Side-chain swaps in a minibinder against fosB

The target is the metallothiol transferase fosB from Alkalicoccobacillus.

Target sequence: MIQGLGHITFSVTNMARSVRFYQAILGASPTVHGEKTAYFEVAGLWIALNLEDGIPRKDIYDSYTHVAFSVRSQDLTRLRLLLESIDADILPGRNRSVEGEGDSIYFRDPDGHLLEFHTGNITQRKEHYKKTNPSLLTNFND

Starting binder sequence: MTKKEKKERKKLKKRLKKNYKNFVKAVKALPDDPELNYNLIKGVGLYLITEYYEAIGDEKKAKKYSKKFSKQFAKVQAIQNQ

Structure prediction before any mutation:
């Protein structure tokens, strides 16, 4: 049986640049930091960076595939200001400041990987669907 | 100075001007928390200084300020986690 999420690995082209970026946005220092590998341990997550230079990066920008980090609503303004201050690639908002869906900031890391700060959760989202599109819900146990 | 070098200098100046504008805008909008704000502003400053030295190819200074940045953001994290 799956025990949980083990880790997430990001392929990066410049280790020093990416370690700097992830230290800023995760608010955590790396616990492993070498020339080709860096690990962050934060909020029960293992985030890995692997150095891979010389590979194409264009297709990353064509996909909605992303990682969302859960954050508190009260921290979202400071996190947006942090991203702006380091000139991060912040995407145009999807304006989801509805109570049922939470709020989000979408941005890219230095290599184009899509990331999100998100204040909602799956319970909140399912309650929202009960009101707006209940056909999406699967109820095996009542 | 070559045509290529003039173009690269113009791109760097444009990026630095954008970084300055974004930094000022962010600082003006910070919540009222002077201890956290001071340390965060210092950390972001070190981030931008490191990127500048990387952009002009000064590896020695880039490494120096990268270490200062890492120490400063570890301090920011400690304050935020109190």
């Amino acid at each position: 049986m799956i025990q949980g999420l083990g880790h997430i690995t990001f392929s990066v082209t410049n280790m020093a640049r990416s370690v700097r970026f992830y230290q800023a946005i995760l608010g955590a220092s790396p616990t492993v930091h070498g020339e080709k590998t860096a690990y962050f341990e934060v909020a029960g997550l293992w985030i890995a960076l692997n150095l891979e230079d010389g590979i194409p990066r264009k297709d990353i920008y064509d996909s909605y595939t992303h990682v969302a980090f859960s954050v508190r609503s009260q921290d979202l303004t400071r996190l947006r200001l942090l991203l702006e201050s380091i000139d991060a690639d912040i995407l145009p908002g999807r304006n989801r400041s509805v109570e049922g869906e939470g709020d989000s900031i979408y941005f890219r890391d230095p290599d184009g990987h899509l990331l999100e700060f998100h204040t909602g959760n799956i319970t909140q989202r399912k309650e929202h669907y009960k009101k707006t599109n209940p056909s999406l819900l699967t109820n095996f146990n009542d | 100075m070559t045509k290529k070098e003039k173009k690269e200098r113009k791109k760097l100046k444009k990026r630095l001007k954008k970084n300055y504008k974004n930094f000022v805008k962010a600082v003006k909008a910070l919540p009222d928390d002077p201890e956290l704000n001071y340390n965060l502003i210092k950390g972001v400053g070190l981030y931008l200084i490191t990127e500048y030295y990387e952009a002009i190819g000064d590896e020695k200074k880039a490494k120096k300020y990268s270490k200062k940045f890492s120490k400063q953001f570890a301090k920011v994290q400690a304050i935020q986690n109190q």

Every structure here is computed, and every binding outcome is inferred from those models rather than measured.

1. Carrying L36->E + F69->W, the binder is predicted to be much weaker than the starting design, which serves as the first reference. In that reference, binder L36 lies against target R78, and binder F69 covers target R20, Q23 and A24. The variant cannot be placed reliably on the target, so its contacts are unknown. Either a charge at a packing position or a bulkier ring could be responsible. Neither swap is kept.

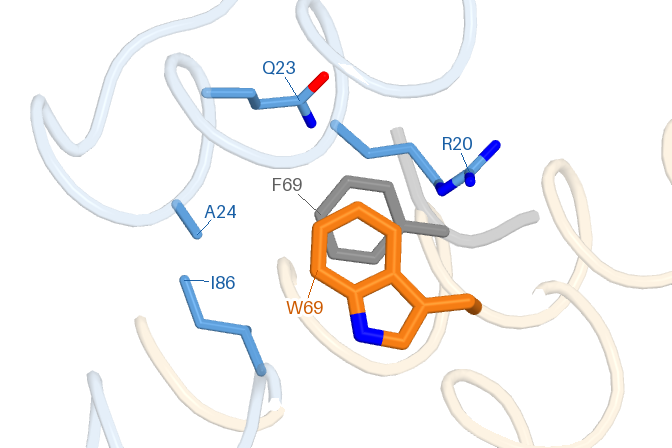
Binder swap F69->W beside target R20, Q23, A24 and I86, with the old side chain gray, the new one orange and the target's residues blue. Throughout, dashed lines are the polar contacts of just the one model drawn; a bond that most other predictions lack is treated as absent in the text.

2. With L36->Y + S70->Y in place, the binder is expected to underperform the reference. Binder Y36 still rests on target R78. Binder Y70 keeps a backbone hydrogen bond to target Q23 but forfeits the serine's side-chain bond, instead bonding to the backbone of target A16 and touching target V19, R20 and H33. Binder K18 and N22 also lose interactions with target D87. The wider reach apparently fails to repay these losses, and the reference stands.

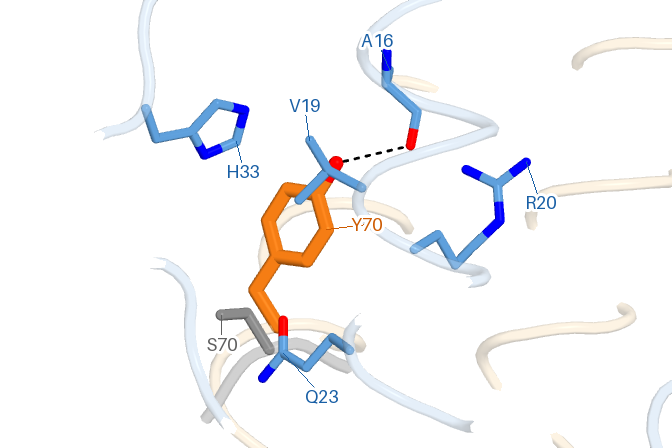
Binder swap S70->Y with target A16, V19, R20, Q23 and H33.

3. By prediction, A29->M + E54->Q leaves the binder holding the target far less tightly. In the reference, the small binder A29 meets target L81, and binder E54 forms a salt bridge with target R20. Methionine might crowd the first site, and neutral glutamine cannot supply the charge at the second, but no dependable pose emerges to test either idea. Both swaps are dropped.

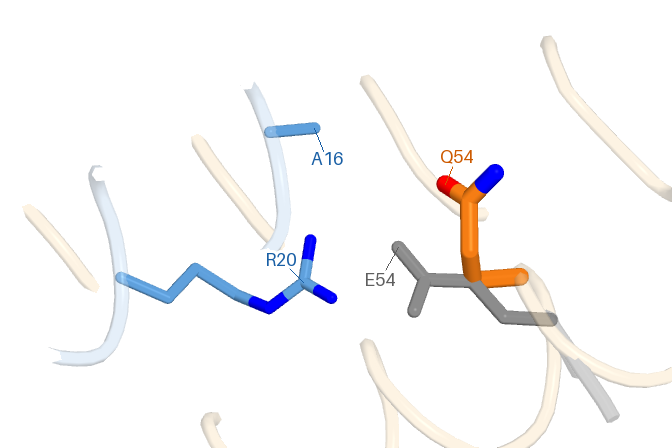
Binder swap E54->Q near target A16 and R20.

4. Carrying E51->D + F69->L, the binder is modelled as stronger than the reference. Binder D51 preserves the salt bridge to target R20 on a shorter side chain, and binder L69 stays against that arginine while releasing target Q23 and A24. On the binder's first helix, N22 shifts from target D87 to target E84, and K25 gains a salt bridge to the same glutamate. Smaller side chains around target R20 may let the binder settle better, though their separate effects are unknown. This variant becomes the reference.

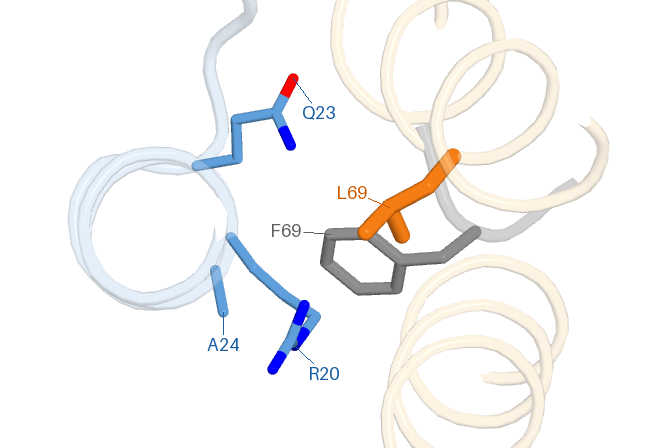
Binder swap F69->L with target R20, Q23 and A24.

5. With I41->F + S66->A in place, the binder is predicted to outbind the reference. Binder I41, on the second helix, has no lasting target contact, whereas F41 reaches target L82. Nearby, binder L40 also picks up that leucine, and binder N37 hydrogen-bonds to target R78, although the salt bridge from binder K25 lapses. Binder position 66 has no steady partner before or after. Better hydrophobic coverage is the likely explanation, but alanine's preference for helices could contribute. Both swaps enter the reference.

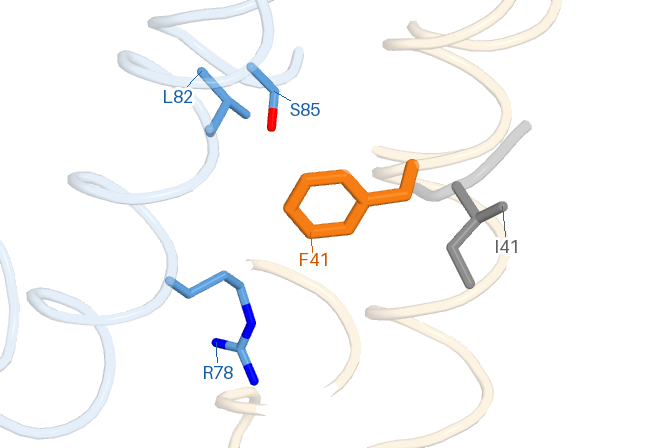
Binder swap I41->F beside target R78, L82 and S85.

6. In the models, K25->E + E54->Y leaves the binder holding the target about as tightly. Neither lysine nor glutamate at binder position 25 engages the target steadily here. Binder Y54 gives up the salt bridge to target R20 and lies against target A16 and R20, so packing may compensate for the lost charge pair. The reference is unchanged.

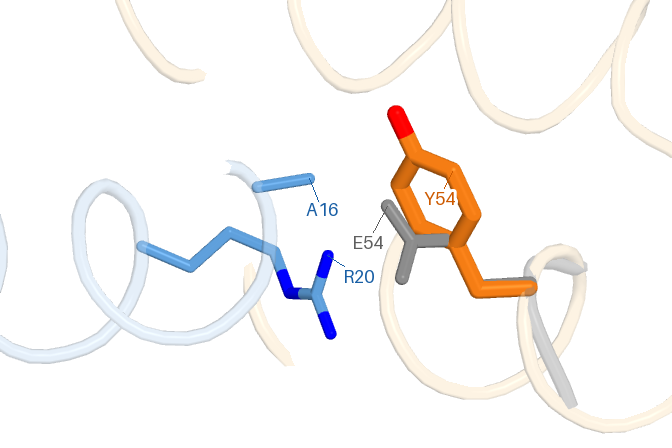
Binder swap E54->Y near target A16 and R20.

7. Carrying D51->E + L69->A, the binder is expected to be much like the reference in strength. The salt bridge from binder D51 to target R20 fades to a glancing contact with glutamate. Binder L69 leans on the same arginine, whereas A69 only grazes target Q23. The contacts do not explain why these losses cost so little. Neither swap is adopted.

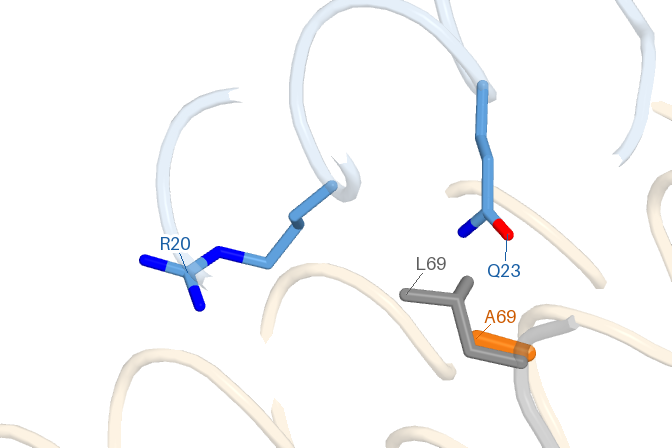
Binder swap L69->A with target R20 and Q23.

8. With A26->G + F73->R in place, the binder is computed to fall far short of the reference. Binder A26 ordinarily touches target L81, while binder F73, on the third helix, spreads over target Q23, A24, G27 and A28. The variant has no trustworthy pose. Glycine tends to loosen helices, and a flexible, charged arginine is plausibly a poor substitute for a ring lying over mostly small residues. The pair is discarded.

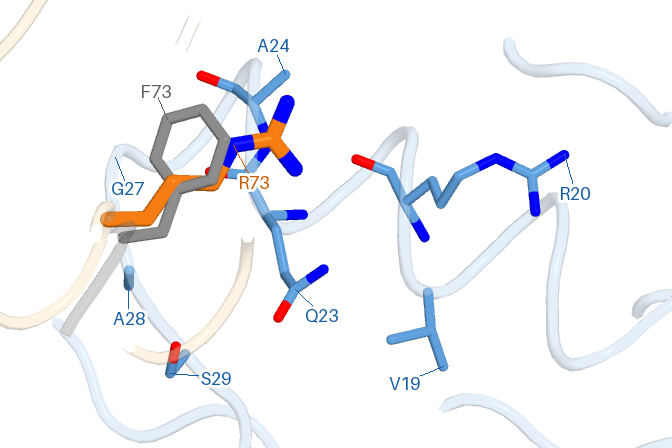
Binder swap F73->R, laid onto the earlier design's pose, near target Q23, A24, G27 and A28.

9. By prediction, V76->Q leaves the binder holding the target less tightly. Binder V76 sits against target G27, but glutamine finds no steady partner. Neighboring binder Q77 loses its hydrogen bond to the backbone of target S29, and binder P31 and F41 come away from target R78 and L82, respectively. This lone swap suggests that a compact nonpolar group suits the surface at the glycine better than a longer polar one. Valine stays.

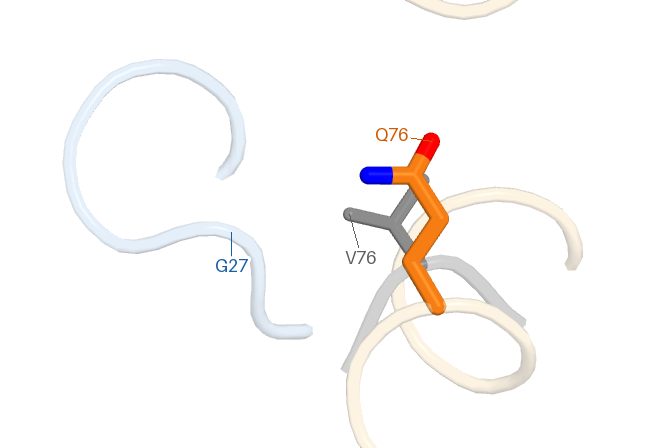
Binder swap V76->Q beside target G27.

10. Carrying S70->A + F73->H, the binder is predicted to be much weaker than the reference. Binder A70 retains the backbone hydrogen bond to target S29. Binder H73 still meets target Q23, A24 and A28 but no longer covers target G27. A smaller, more polar ring may suit this patch poorly, although so modest a change in contacts does not fully explain the drop, and the serine's loss may matter too. The reference stands.

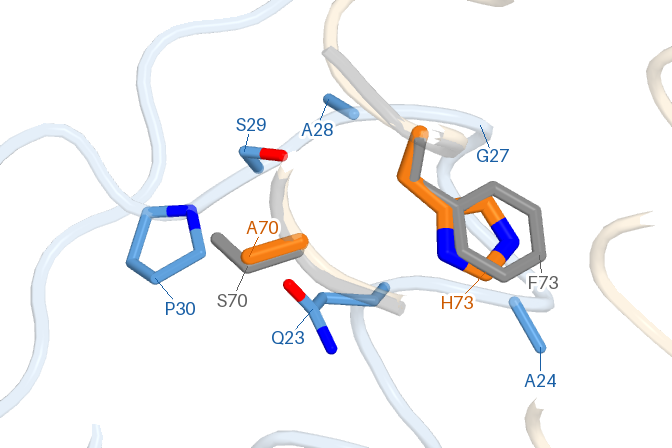
Binder swaps S70->A + F73->H with target Q23, A24, G27, A28 and S29.

11. With T50->Q + Q77->K in place, the binder appears in the models to match the reference. Binder Q50 lies against target R20 as threonine does. Binder K77 keeps the glutamine's main-chain bond to target G27, its packing against target A28 and its hydrogen bond to the backbone of target E41. Bonds to target S29 are lost, while binder V44 gains contact with target S85 and I86. Lysine seems to preserve enough of the hydrogen-bond donor role, but neither swap is carried forward.

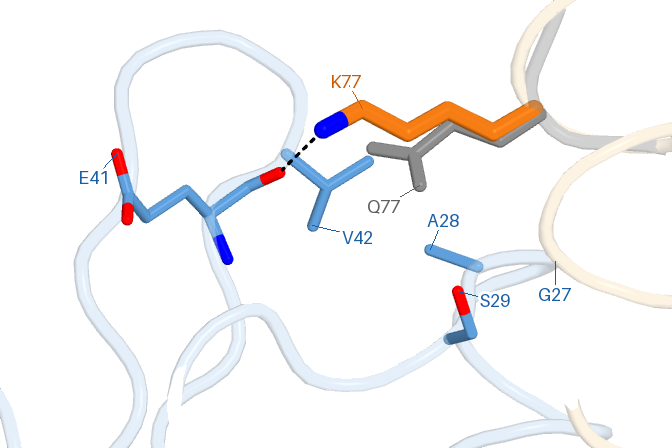
Binder swap Q77->K among target G27, A28, S29, E41 and V42.

12. As computed, K25->R leaves the binder holding the target far more tightly. Where binder K25 has no steady partner, R25 lies along target L81 and forms a salt bridge with target E84. On the same helix, binder K18 gains a hydrogen bond to the backbone of target E84 and binder N19 engages target S85, though binder A26 and P31 lose packing. Since the charge is unchanged, the benefit probably comes from arginine's reach and its flat, hydrogen-bonding guanidinium group. This variant becomes the reference.

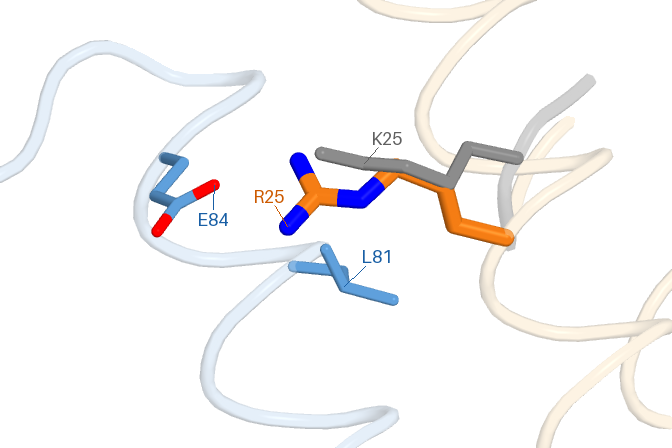
Binder swap K25->R beside target L81 and E84, with the old binder laid onto the new pose.

13. Carrying L40->K + L69->F, the binder is expected to be much weaker than the reference. Binder L40 nestles against target R78 and L82, and K40 holds neither. Binder F69 touches target Q23 as well as R20, but the pose shifts, and binder K18 and N19 lose their recently gained bonds. A positive charge beside a target arginine and leucine is a plausible cause, though the larger ring may share the blame. Both swaps are dropped.

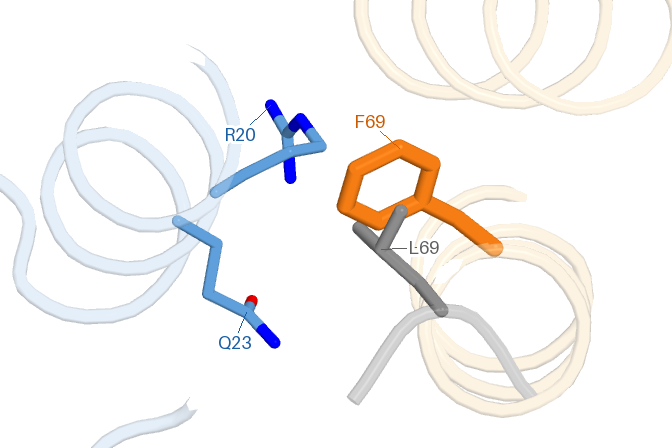
Binder swap L69->F with target R20 and Q23.

14. With L30->N + A74->R in place, the binder is predicted to match the reference. In the binder's loop, L30 touches target Q74 and R78, and N30 keeps the arginine contact while hydrogen-bonding to the glutamine's backbone. Binder position 74 goes from brushing target S29 to forming a backbone hydrogen bond with it. Both positions seem to accept polar side chains without evident profit, and the reference is retained.

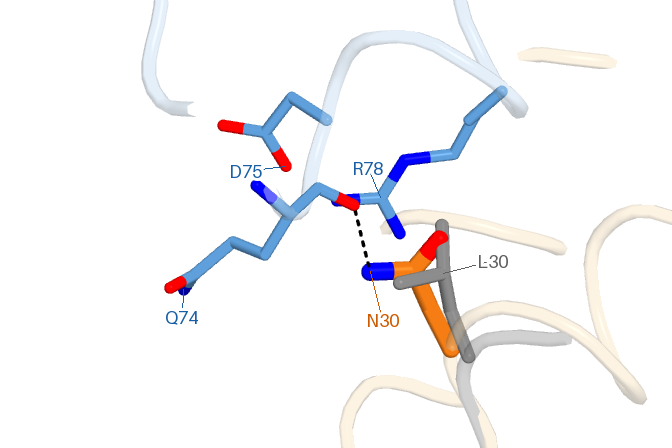
Binder swap L30->N near target Q74, D75 and R78.

15. In the models, R25->Q + Y47->L leaves the binder holding the target less tightly. Binder Q25 still lies on target L81 but cannot form the salt bridge to target E84, while binder L47 keeps the tyrosine's partners, target R20 and I86. The hydrogen bond from binder N19 to target S85 and the salt bridge from binder D33 to target R78 also disappear. The missing arginine is the likelier cause, though the pair does not isolate it. Neither swap is kept.

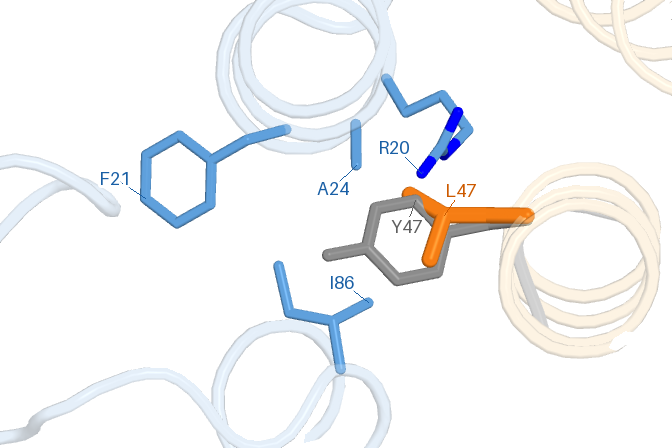
Binder swap Y47->L with target R20, F21, A24 and I86.

16. Carrying L40->F + Q77->L, the binder is modelled as much weaker than the reference. Binder F40 keeps target L82 but trades target R78 for G27. Binder L77 retains the main-chain bond to target G27 and touches target A28 and V42, yet its side chain cannot hydrogen-bond to the backbone of target S29 or E41. Binder K18 and N19 lose polar contacts as well. Extra bulk and unsatisfied backbone groups may both contribute, and the reference stands.

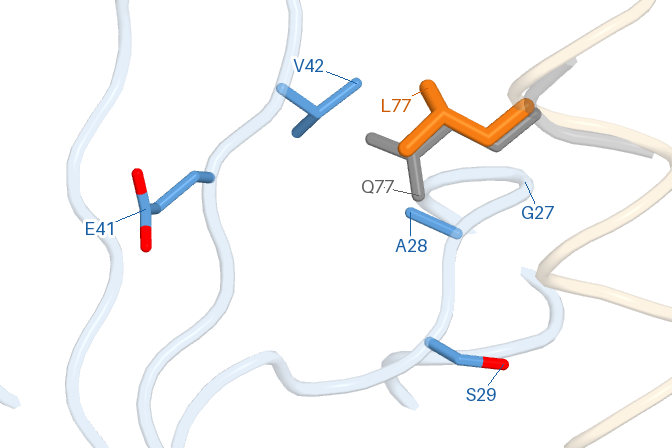
Binder swap Q77->L among target G27, A28, S29, E41 and V42.

17. With F73->W + Q77->Y in place, the binder is expected to underperform the reference by a wide margin. Binder W73 covers the same target residues as phenylalanine. Binder Y77 reaches target V42 but loses the glutamine's bonds to the backbone of target S29 and E41. Binder K18 and N19 again lose their hydrogen bonds to target E84 and S85, suggesting that larger rings on the third helix disturb the seating of the first. The pair is discarded.

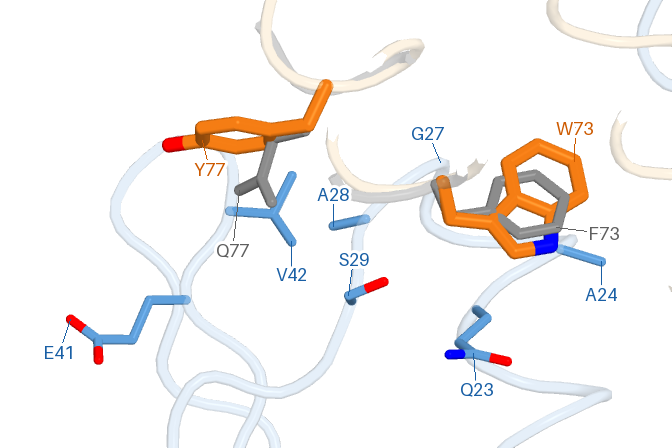
Binder swaps F73->W + Q77->Y with target Q23, A24, G27, A28, S29, E41 and V42.

18. By prediction, L30->K + E54->D leaves the binder holding the target about as tightly. Binder K30 keeps the leucine's contact with target Q74 but leaves target R78, while binder A29 picks up target T77. Binder D54 reproduces both the packing and the salt bridge of glutamate at target R20, so the shorter acid seems sufficient. The reference is unchanged.

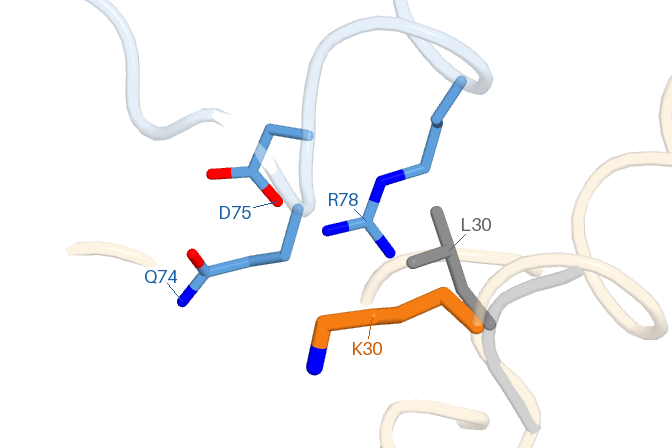
Binder swap L30->K near target Q74, D75 and R78.

The best design overall is variant 12, which carries K25->R + I41->F + E51->D + S66->A + F69->L. It has a confidently modelled interface and is predicted to bind far better than the starting design.

Final binder sequence: MTKKEKKERKKLKKRLKKNYKNFVRAVKALPDDPELNYNLFKGVGLYLITDYYEAIGDEKKAKKYAKKLSKQFAKVQAIQNQ

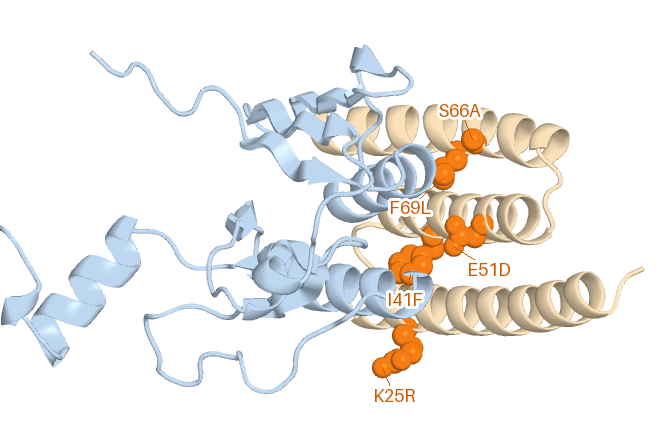
The whole final complex, with the target pale blue, the binder pale orange and the side chains that differ from the start as orange spheres.

The predictions favor a binder that covers target L81, L82 and I86 with nonpolar side chains and borders them with polar contacts. Binder L40, F41 and V44 supply the cover, while binder R15, K18, N19 and N22 engage target E84, S85 and D87 between them. The clearest single gain is arginine at binder position 25, which combines packing against target L81 with a salt bridge to target E84.

Over target Q23 to S29, the models prefer a close fit: phenylalanine at binder position 73, compact valine at 76, and a flexible hydrogen-bond donor such as glutamine or lysine at 77. The region around target R20 is more forgiving. Binder Y47, T50, D51, E54 and L69 surround it with packing and negative charge, but either salt bridge can be lost in a variant of similar predicted strength. Binder loop position 30 is also tolerant.

The changes to avoid in the binder are glutamine at 76 and, on the less certain evidence of paired swaps, lysine or phenylalanine at 40, large rings at 69 or 70, a charged, more polar or larger replacement at 73, and leucine or tyrosine at 77. New contacts alone are a poor guide, because several variants that reach additional target residues lose hydrogen bonds elsewhere and are predicted to bind more weakly.